# A minibinder on the YDG domain of ORTHRUS 2

The surface we are covering is an exposed strand and its neighbouring helix, rich in lysine and arginine, with a few aromatic side chains among them. It belongs to the YDG domain of ORTHRUS 2, an E3 ubiquitin-protein ligase from Arabidopsis thaliana.

Here is the target: VRNQGLLVGESWEDRLECRQWGAHFPHVAGIAGQSTYGAQSVALSGGYKDDEDHGEWFLYTGSGGRDLSGNKRTNKEQSFDQKFEKSNAALKLSCKLGYPVRVVRSHKEKRSAYAPEEGVRYDGVYRIEKCWRKVGVQGSFKVCRYLFVR

And here is our starting minibinder, 94 residues long: MTLEEILKELKNKEELEAFLDSDEGDEAVLKLIVEAKTKEEAKKAFERLKELLEKEEIYINPRGYFENLLSSLDDKKEVNRIMREFFPDYPEDQ

In silico complex, binder last:
Amino acid sequence: VRNQGLLVGESWEDRLECRQWGAHFPHVAGIAGQSTYGAQSVALSGGYKDDEDHGEWFLYTGSGGRDLSGNKRTNKEQSFDQKFEKSNAALKLSCKLGYPVRVVRSHKEKRSAYAPEEGVRYDGVYRIEKCWRKVGVQGSFKVCRYLFVR
Amino acid sequence: MTLEEILKELKNKEELEAFLDSDEGDEAVLKLIVEAKTKEEAKKAFERLKELLEKEEIYINPRGYFENLLSSLDDKKEVNRIMREFFPDYPEDQ
Repeated sequence: VRNQGLLVGESWEDRLECRQWGAHFPHVAGIAGQSTYGAQSVALSGGYKDDEDHGEWFLYTGSGGRDLSGNKRTNKEQSFDQKFEKSNAALKLSCKLGYPVRVVRSHKEKRSAYAPEEGVRYDGVYRIEKCWRKVGVQGSFKVCRYLFVR
Repeated sequence: MTLEEILKELKNKEELEAFLDSDEGDEAVLKLIVEAKTKEEAKKAFERLKELLEKEEIYINPRGYFENLLSSLDDKKEVNRIMREFFPDYPEDQ
């Protein structure tokens, strides 16, 4: 019954409604998964400048590498390397095993021509074809990068 | 050069990345997949490639890699035969 309305291109006002329809379960986190069984979905929500969205494929950035100590609630600068641990390891496992990953795009991804104008949209299944670590666009620290391809 | 000969020369991450992004690399792996004398020889060489990549923290989807390499072949029955040989759970009707 829940899956009757989950179609590629379907939109919701927010990620909580997106979660209710099963496209992406975490309310805040960009990656849904566990290191032992893989990642099931990701959200493109503008969290990392390293993200590059080309529609039928995109480069996604792992989580972590940011110092949130002190007064900073949302620090967007990298202050140490990301590693293939936790959610990042879940994505790595889904890459190695060829698992499908549901992709949701949020209007909050301002640099993407493919983001919806408002709300959150389910954009179907991609696969992670390669992942690696590379010095990020901010210059000093490595990020985990994932090549998603429809 | 054969894939085995090429792999002996790849010493670091940069060379491995260049191999993956090159026409020569694609041709070497495609030749291995299509022309191997035995499937065990081909599988060993591919596993060696995966080992070298993972040592440098580069991870690939093996099925997707093969699908991309084989996409240039016109004979879909041959593509499916090769895919099922390397990936036993590959569906018959793709």

Every structure and binding change here comes from a computer model assessing predicted interfaces; nothing is measured.

At the start, a short binder strand pairs with the target's, through backbone hydrogen bonds from Y59 to target C131 and from N61 to target E129. Around it, binder D21, E54 and E57 form salt bridges with target K130, K96 and R133, respectively. Each trial edits the incumbent, the best binder so far.

## Helix 2 and the paired strand

Trial 1 makes three edits: K to Q at position 13, N to R at 61 and Y to N at 65. The result ranks far worse. Originally, K13 hydrogen-bonds to the backbone of target R133, N61 both bonds to and rests against target E129, and Y65 grazes that glutamate. The edited binder cannot be placed reliably. Disturbing the paired strand is a plausible cause, but no edit is isolated.

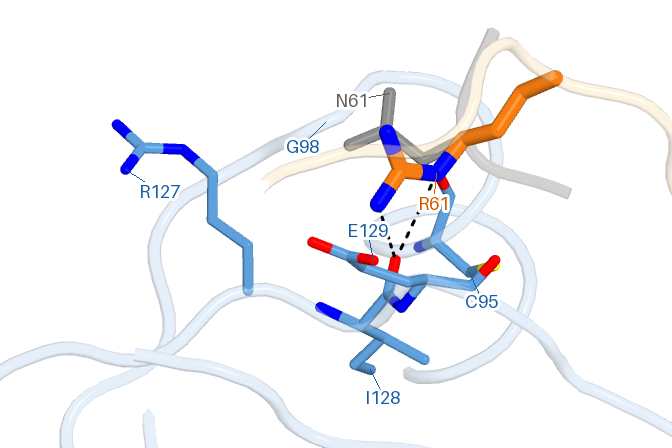
N to R at position 61, with the old side chain gray, the new one orange, and target C95, G98, R127, I128 and E129 blue. In every panel, a dashed line is a polar contact in that particular model; the description keeps to bonds found in a majority of the models.

Trial 2 takes K to Q at position 13 alone, and it is a predicted gain. Glutamine keeps the bond from helix 2 to the target R133 backbone. Meanwhile, binder E17 gains a salt bridge with target K134, and E57 a backbone hydrogen bond with target R133. Removing a positive charge probably eases the approach to this basic patch. This becomes the incumbent.

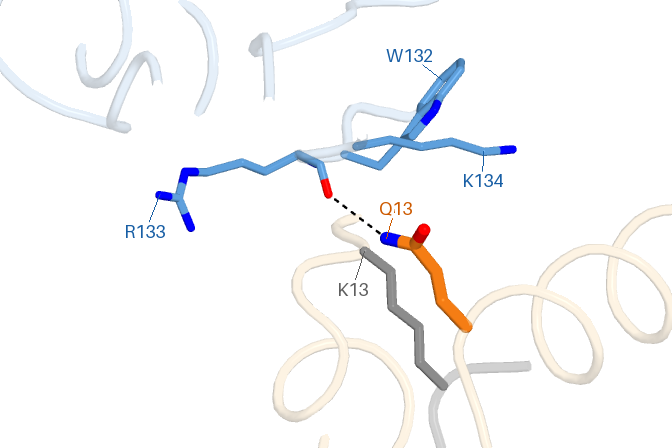
K to Q at position 13, beside target W132, R133 and K134.

In trial 3, Q to E at position 13 comes with D to I at 26, and the pair is inferior by the score. E13 only brushes target W132 and R133, consistent with a carboxylate having no hydrogen to donate. Both contacts gained in trial 2 disappear, and binder E17 replaces D21 as the partner of target K130. Position 26, in helix 3, makes no lasting contact either way, but could still contribute.

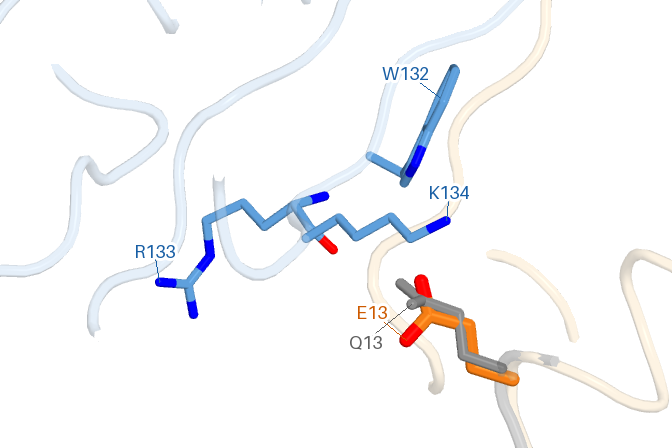
Q to E at position 13, with target W132, R133 and K134.

## The strand and its flanks

Trial 4 changes E to H at position 56, in helix 4, and N to R at 68, in helix 5. It comes out ahead in the prediction, and both edits are carried forward. Neither position steadily touches the target before or after, so the contacts leave this gain unexplained.

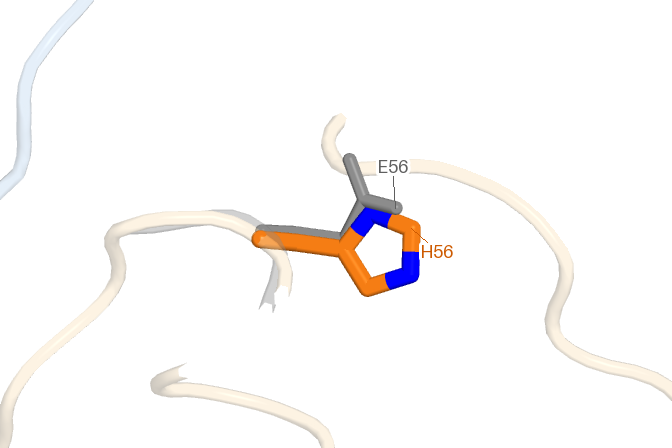
E to H at position 56, with no target residue near enough to draw.

Trial 5 combines E to L at position 57, I to Y at 60 and P to Q at 62, for a large predicted loss. L57 lies against target F84, giving up the backbone bond to target R133 and the salt bridges with R133 and K142. Where isoleucine and proline make only glancing contact, Y60 leans on target K130 and Q62 bonds backbone to backbone with target K96. Helix 2 also changes partners at Q13, E17 and D21. The new contacts apparently cannot pay for that rearrangement.

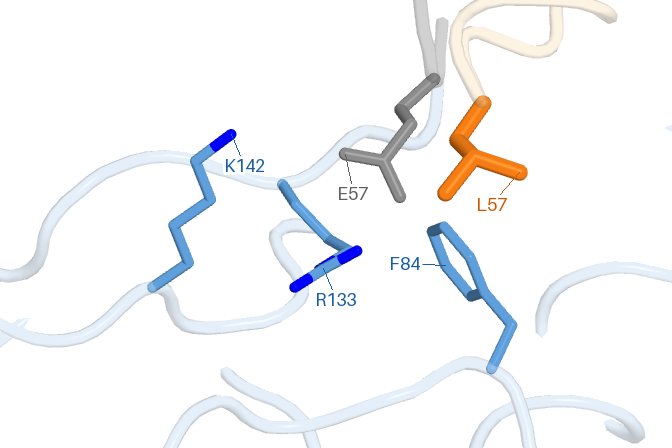
E to L at position 57, among target F84, R133 and K142.

## Helix 2 and the outlying positions

Trial 6 brings E to L at position 17, A to S at 36 and E to D at 85. This design is superior by the score and becomes the incumbent. Position 17 trades its salt bridge with target K134 for packing against K130 and W132, while binder I58 leaves K130. Leucine suits a tryptophan ring and a lysine's hydrocarbon stem. Positions 36 and 85 have no stable target partners, but we cannot credit leucine alone.

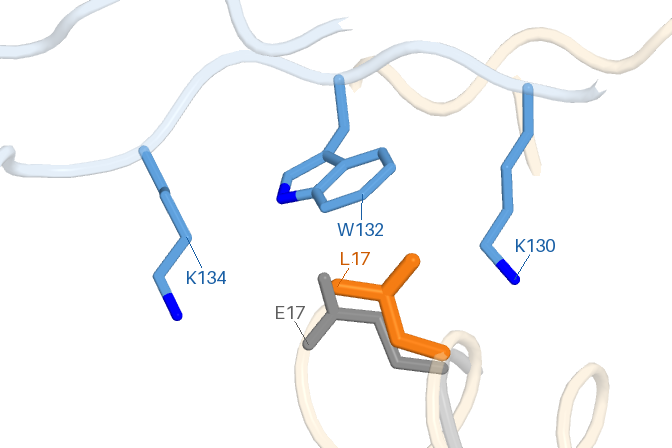
E to L at position 17, facing target K130, W132 and K134.

Trial 7, D to E at position 74, leaves the ranking essentially unchanged. This loop residue keeps its charge and engages the target in neither form. The incumbent stays.

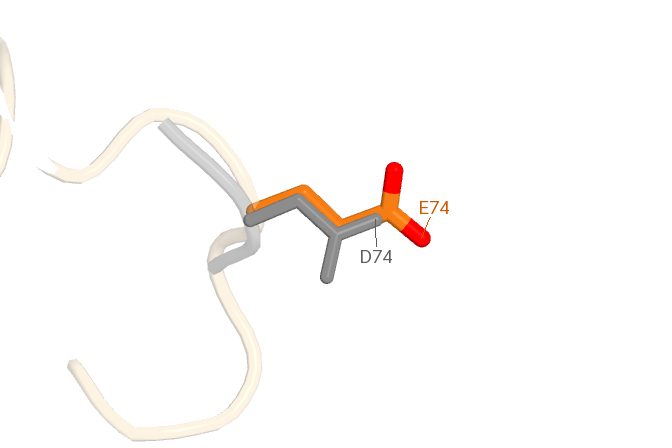
D to E at position 74, with no target residue in drawing range.

For trial 8 we have Q to L at position 13, D to E at 21 and P to K at 62. Together they are predicted to be severely damaging. In the incumbent, Q13 bonds to target R133, D21 pairs with target K130, and P62 skims target K96. The variant has no trustworthy placement, so we can only infer reasons: leucine's side chain cannot hydrogen-bond, glutamate changes the acid's reach, and lysine brings positive charge near K96.

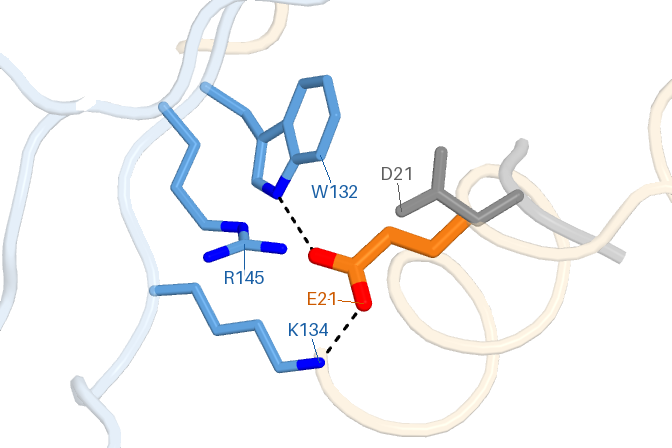
D to E at position 21, with the old binder laid onto the new pose near target W132, K134 and R145.

Trial 9 changes D to E at position 23, T to D at 38 and A to S at 45. The set is predicted to be tolerated, without displacing the incumbent. None of these positions holds a target contact in either design. Elsewhere, binder I58 meets target W132 and R68 forms a salt bridge with target E129, while N61 loses a hydrogen bond to E129, perhaps an even exchange.

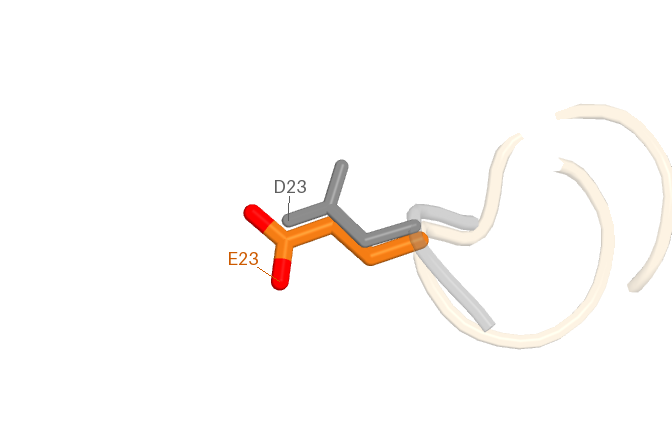
D to E at position 23, with no target residue close enough to show.

In trial 10, the edits are L to E at position 17 and R to N at 68, and the design comes out behind in the prediction. E17 recovers its bridge to target K134 at the expense of leucine's packing on K130 and W132. Binder I58 returns to target K130, and E57 loses its bridge to target K142. The lost packing may matter, but so may position 68, despite its lack of a consistent contact.

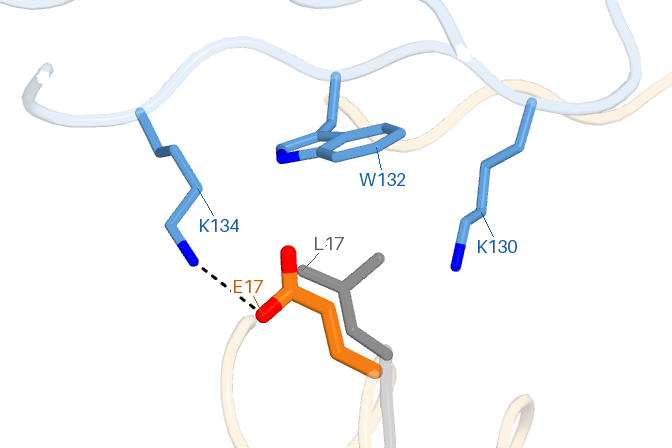
L to E at position 17, alongside target K130, W132 and K134.

Trial 11 introduces T to D at position 38, K to E at 50 and R to K at 63. It ranks about level and is not kept. Neither the old nor the new residues settle against the target. Binder I58 gains packing on target W132, possibly offsetting the packing and a hydrogen bond that N61 loses with target E129.

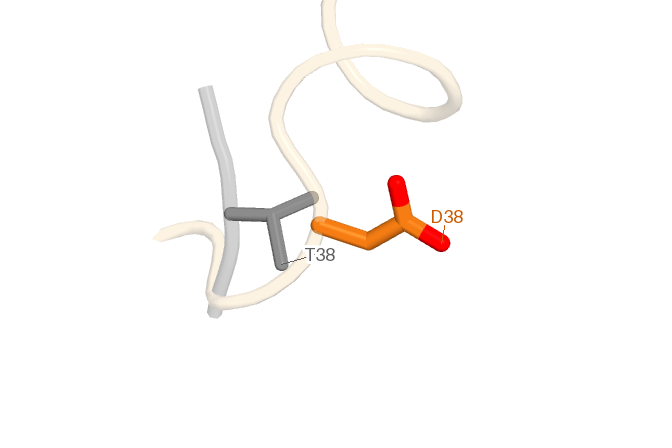
T to D at position 38, with no target residue near enough to appear.

Trial 12 joins Q to K at position 13, L to E at 17 and R to N at 68. The predicted loss is large. No dependable pose emerges, so we cannot follow the incumbent's contacts with target R133, K130 and W132. Yet only K13 separates this design from trial 10, which supports the inference that positive charge is unwelcome there.

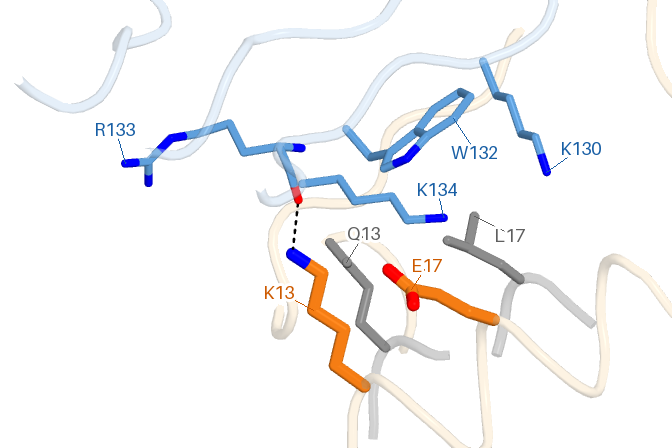
Q to K at position 13 and L to E at 17, with target K130, W132, R133 and K134.

## Around target K96 and E129

Trial 13 pairs S to D at position 22 with Y to S at 65, and it is far inferior by the score. Loop position 22 has no regular partner, and position 65 only grazes target E129, before and after. Binder I58 and N61 gain packing on target W132 and C95, respectively, but E54 loses its salt bridge with target K96. That hints at an indirect effect; the edited residues' own contacts explain little.

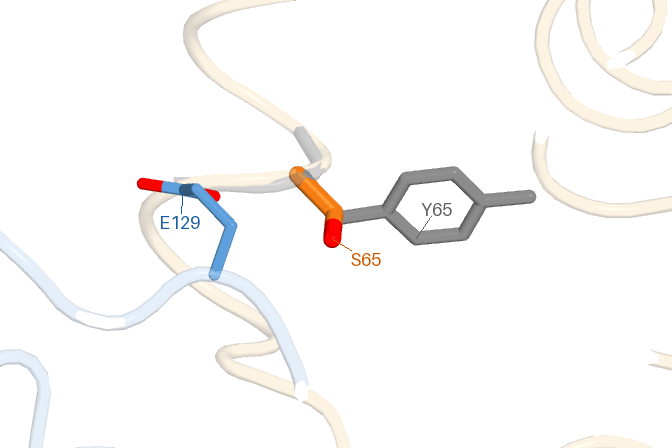
Y to S at position 65, next to target E129.

Trial 14 makes E to W at position 54 and I to L at 60, and comes out far behind in the prediction. Tryptophan rests against target K96 but cannot complement its charge as glutamate does. L60 keeps isoleucine's faint contacts. Binder L20, N61 and R68 gain packing, while E57 loses packing on target R133 and its bridge to K142, and N61 loses a hydrogen bond to target E129. Added packing seems a poor substitute for these polar interactions.

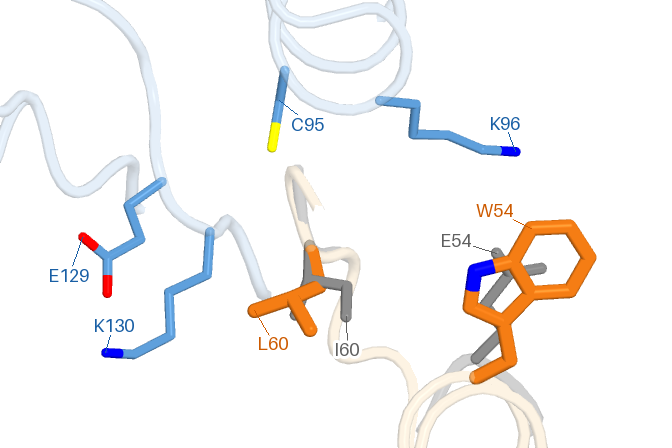
I to L at position 60 and E to W at 54, with target C95, K96, E129 and K130.

Trial 15 changes I to A at position 60, N to R at 61 and P to Y at 62. It ranks far worse. These edits replace the asparagine bonded to target E129 and both its lightly touching neighbours, and the model finds no convincing arrangement. Reshaping the junction between the strand and helix 5 may upset the pairing.

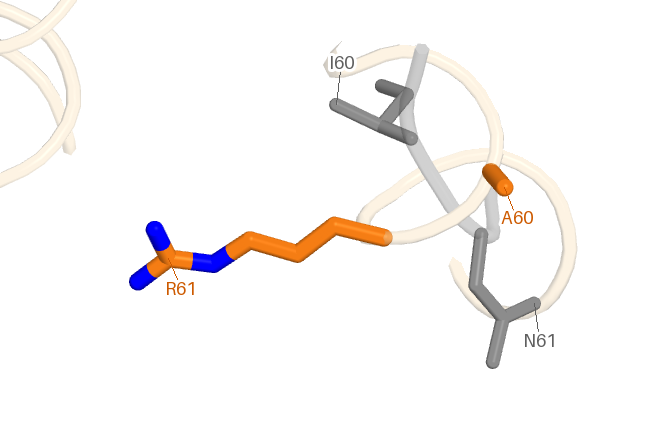
N to R at position 61 and I to A at 60, with the old binder laid onto the new pose and no target residue in drawing range.

## Beside target W132 and R133

Trial 16 combines Q to E at position 13 with L to E at 17. The prediction is about even, and the incumbent stays. Q13's hydrogen bond and L17's packing give way to glancing contacts, E13 with target R133 and K142, and E17 with target W132 and K134. Binder E57 also loses its R133 packing and K142 bridge. The contacts do not explain the tie, which cautions against blaming these glutamates alone in trials 3 and 10.

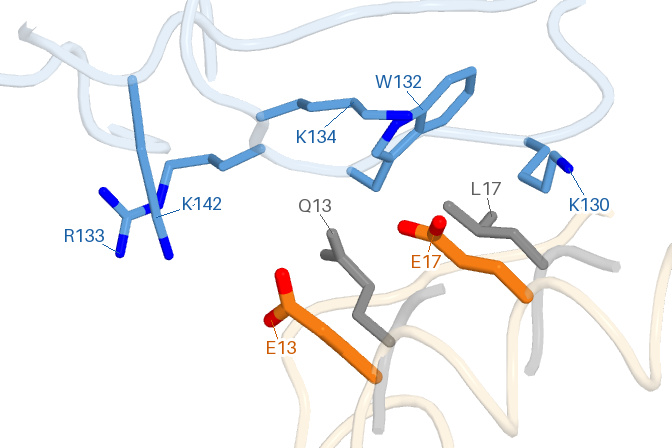
Q to E at position 13 and L to E at 17, amid target K130, W132, R133, K134 and K142.

## The whole interface

The best design overall comes from trial 6 and carries Q13, L17, S36, H56, R68 and D85. It ranks far better than the start, and its interface is predicted with confidence.

Its sequence is: MTLEEILKELKNQEELLAFLDSDEGDEAVLKLIVESKTKEEAKKAFERLKELLEKHEIYINPRGYFERLLSSLDDKKEVNRIMRDFFPDYPEDQ

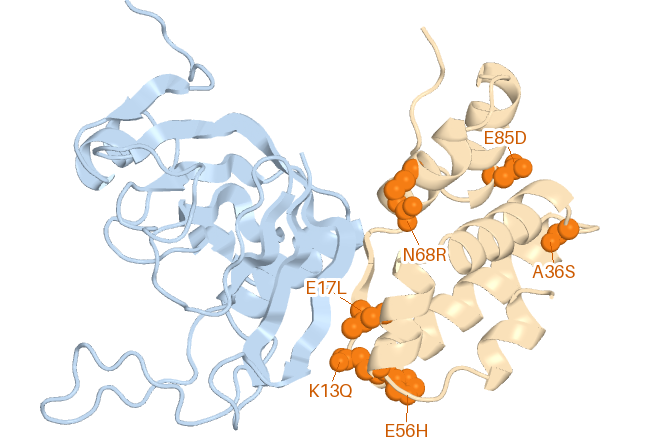
The final complex, with the target pale blue, the binder pale orange and side chains that differ from the start as orange spheres.

So what does this target want? The predictions favor a short strand paired with target C131 and E129. Binder Y59, never edited, lays its ring among target F84, K92, K96 and C131, while N61 offers a small polar side chain to E129. Around that strand, they favor keeping acids opposite the target's bases: D21 for K130, E54 for K96, and E57 for R133 and K142.

On helix 2, the clearest preference is glutamine over lysine at position 13. Leucine at 17 fits target W132 and K130, although glutamates at both 13 and 17 are tolerated together. H56 and R68 are favored as a pair, for reasons unseen.

The predictions argue against lysine at 13, and against combinations that rework positions 60 to 62, replace E54 or E57 with hydrophobic residues, or pair D22 with S65. Those combinations are warnings about groups of edits, whose individual effects remain unresolved.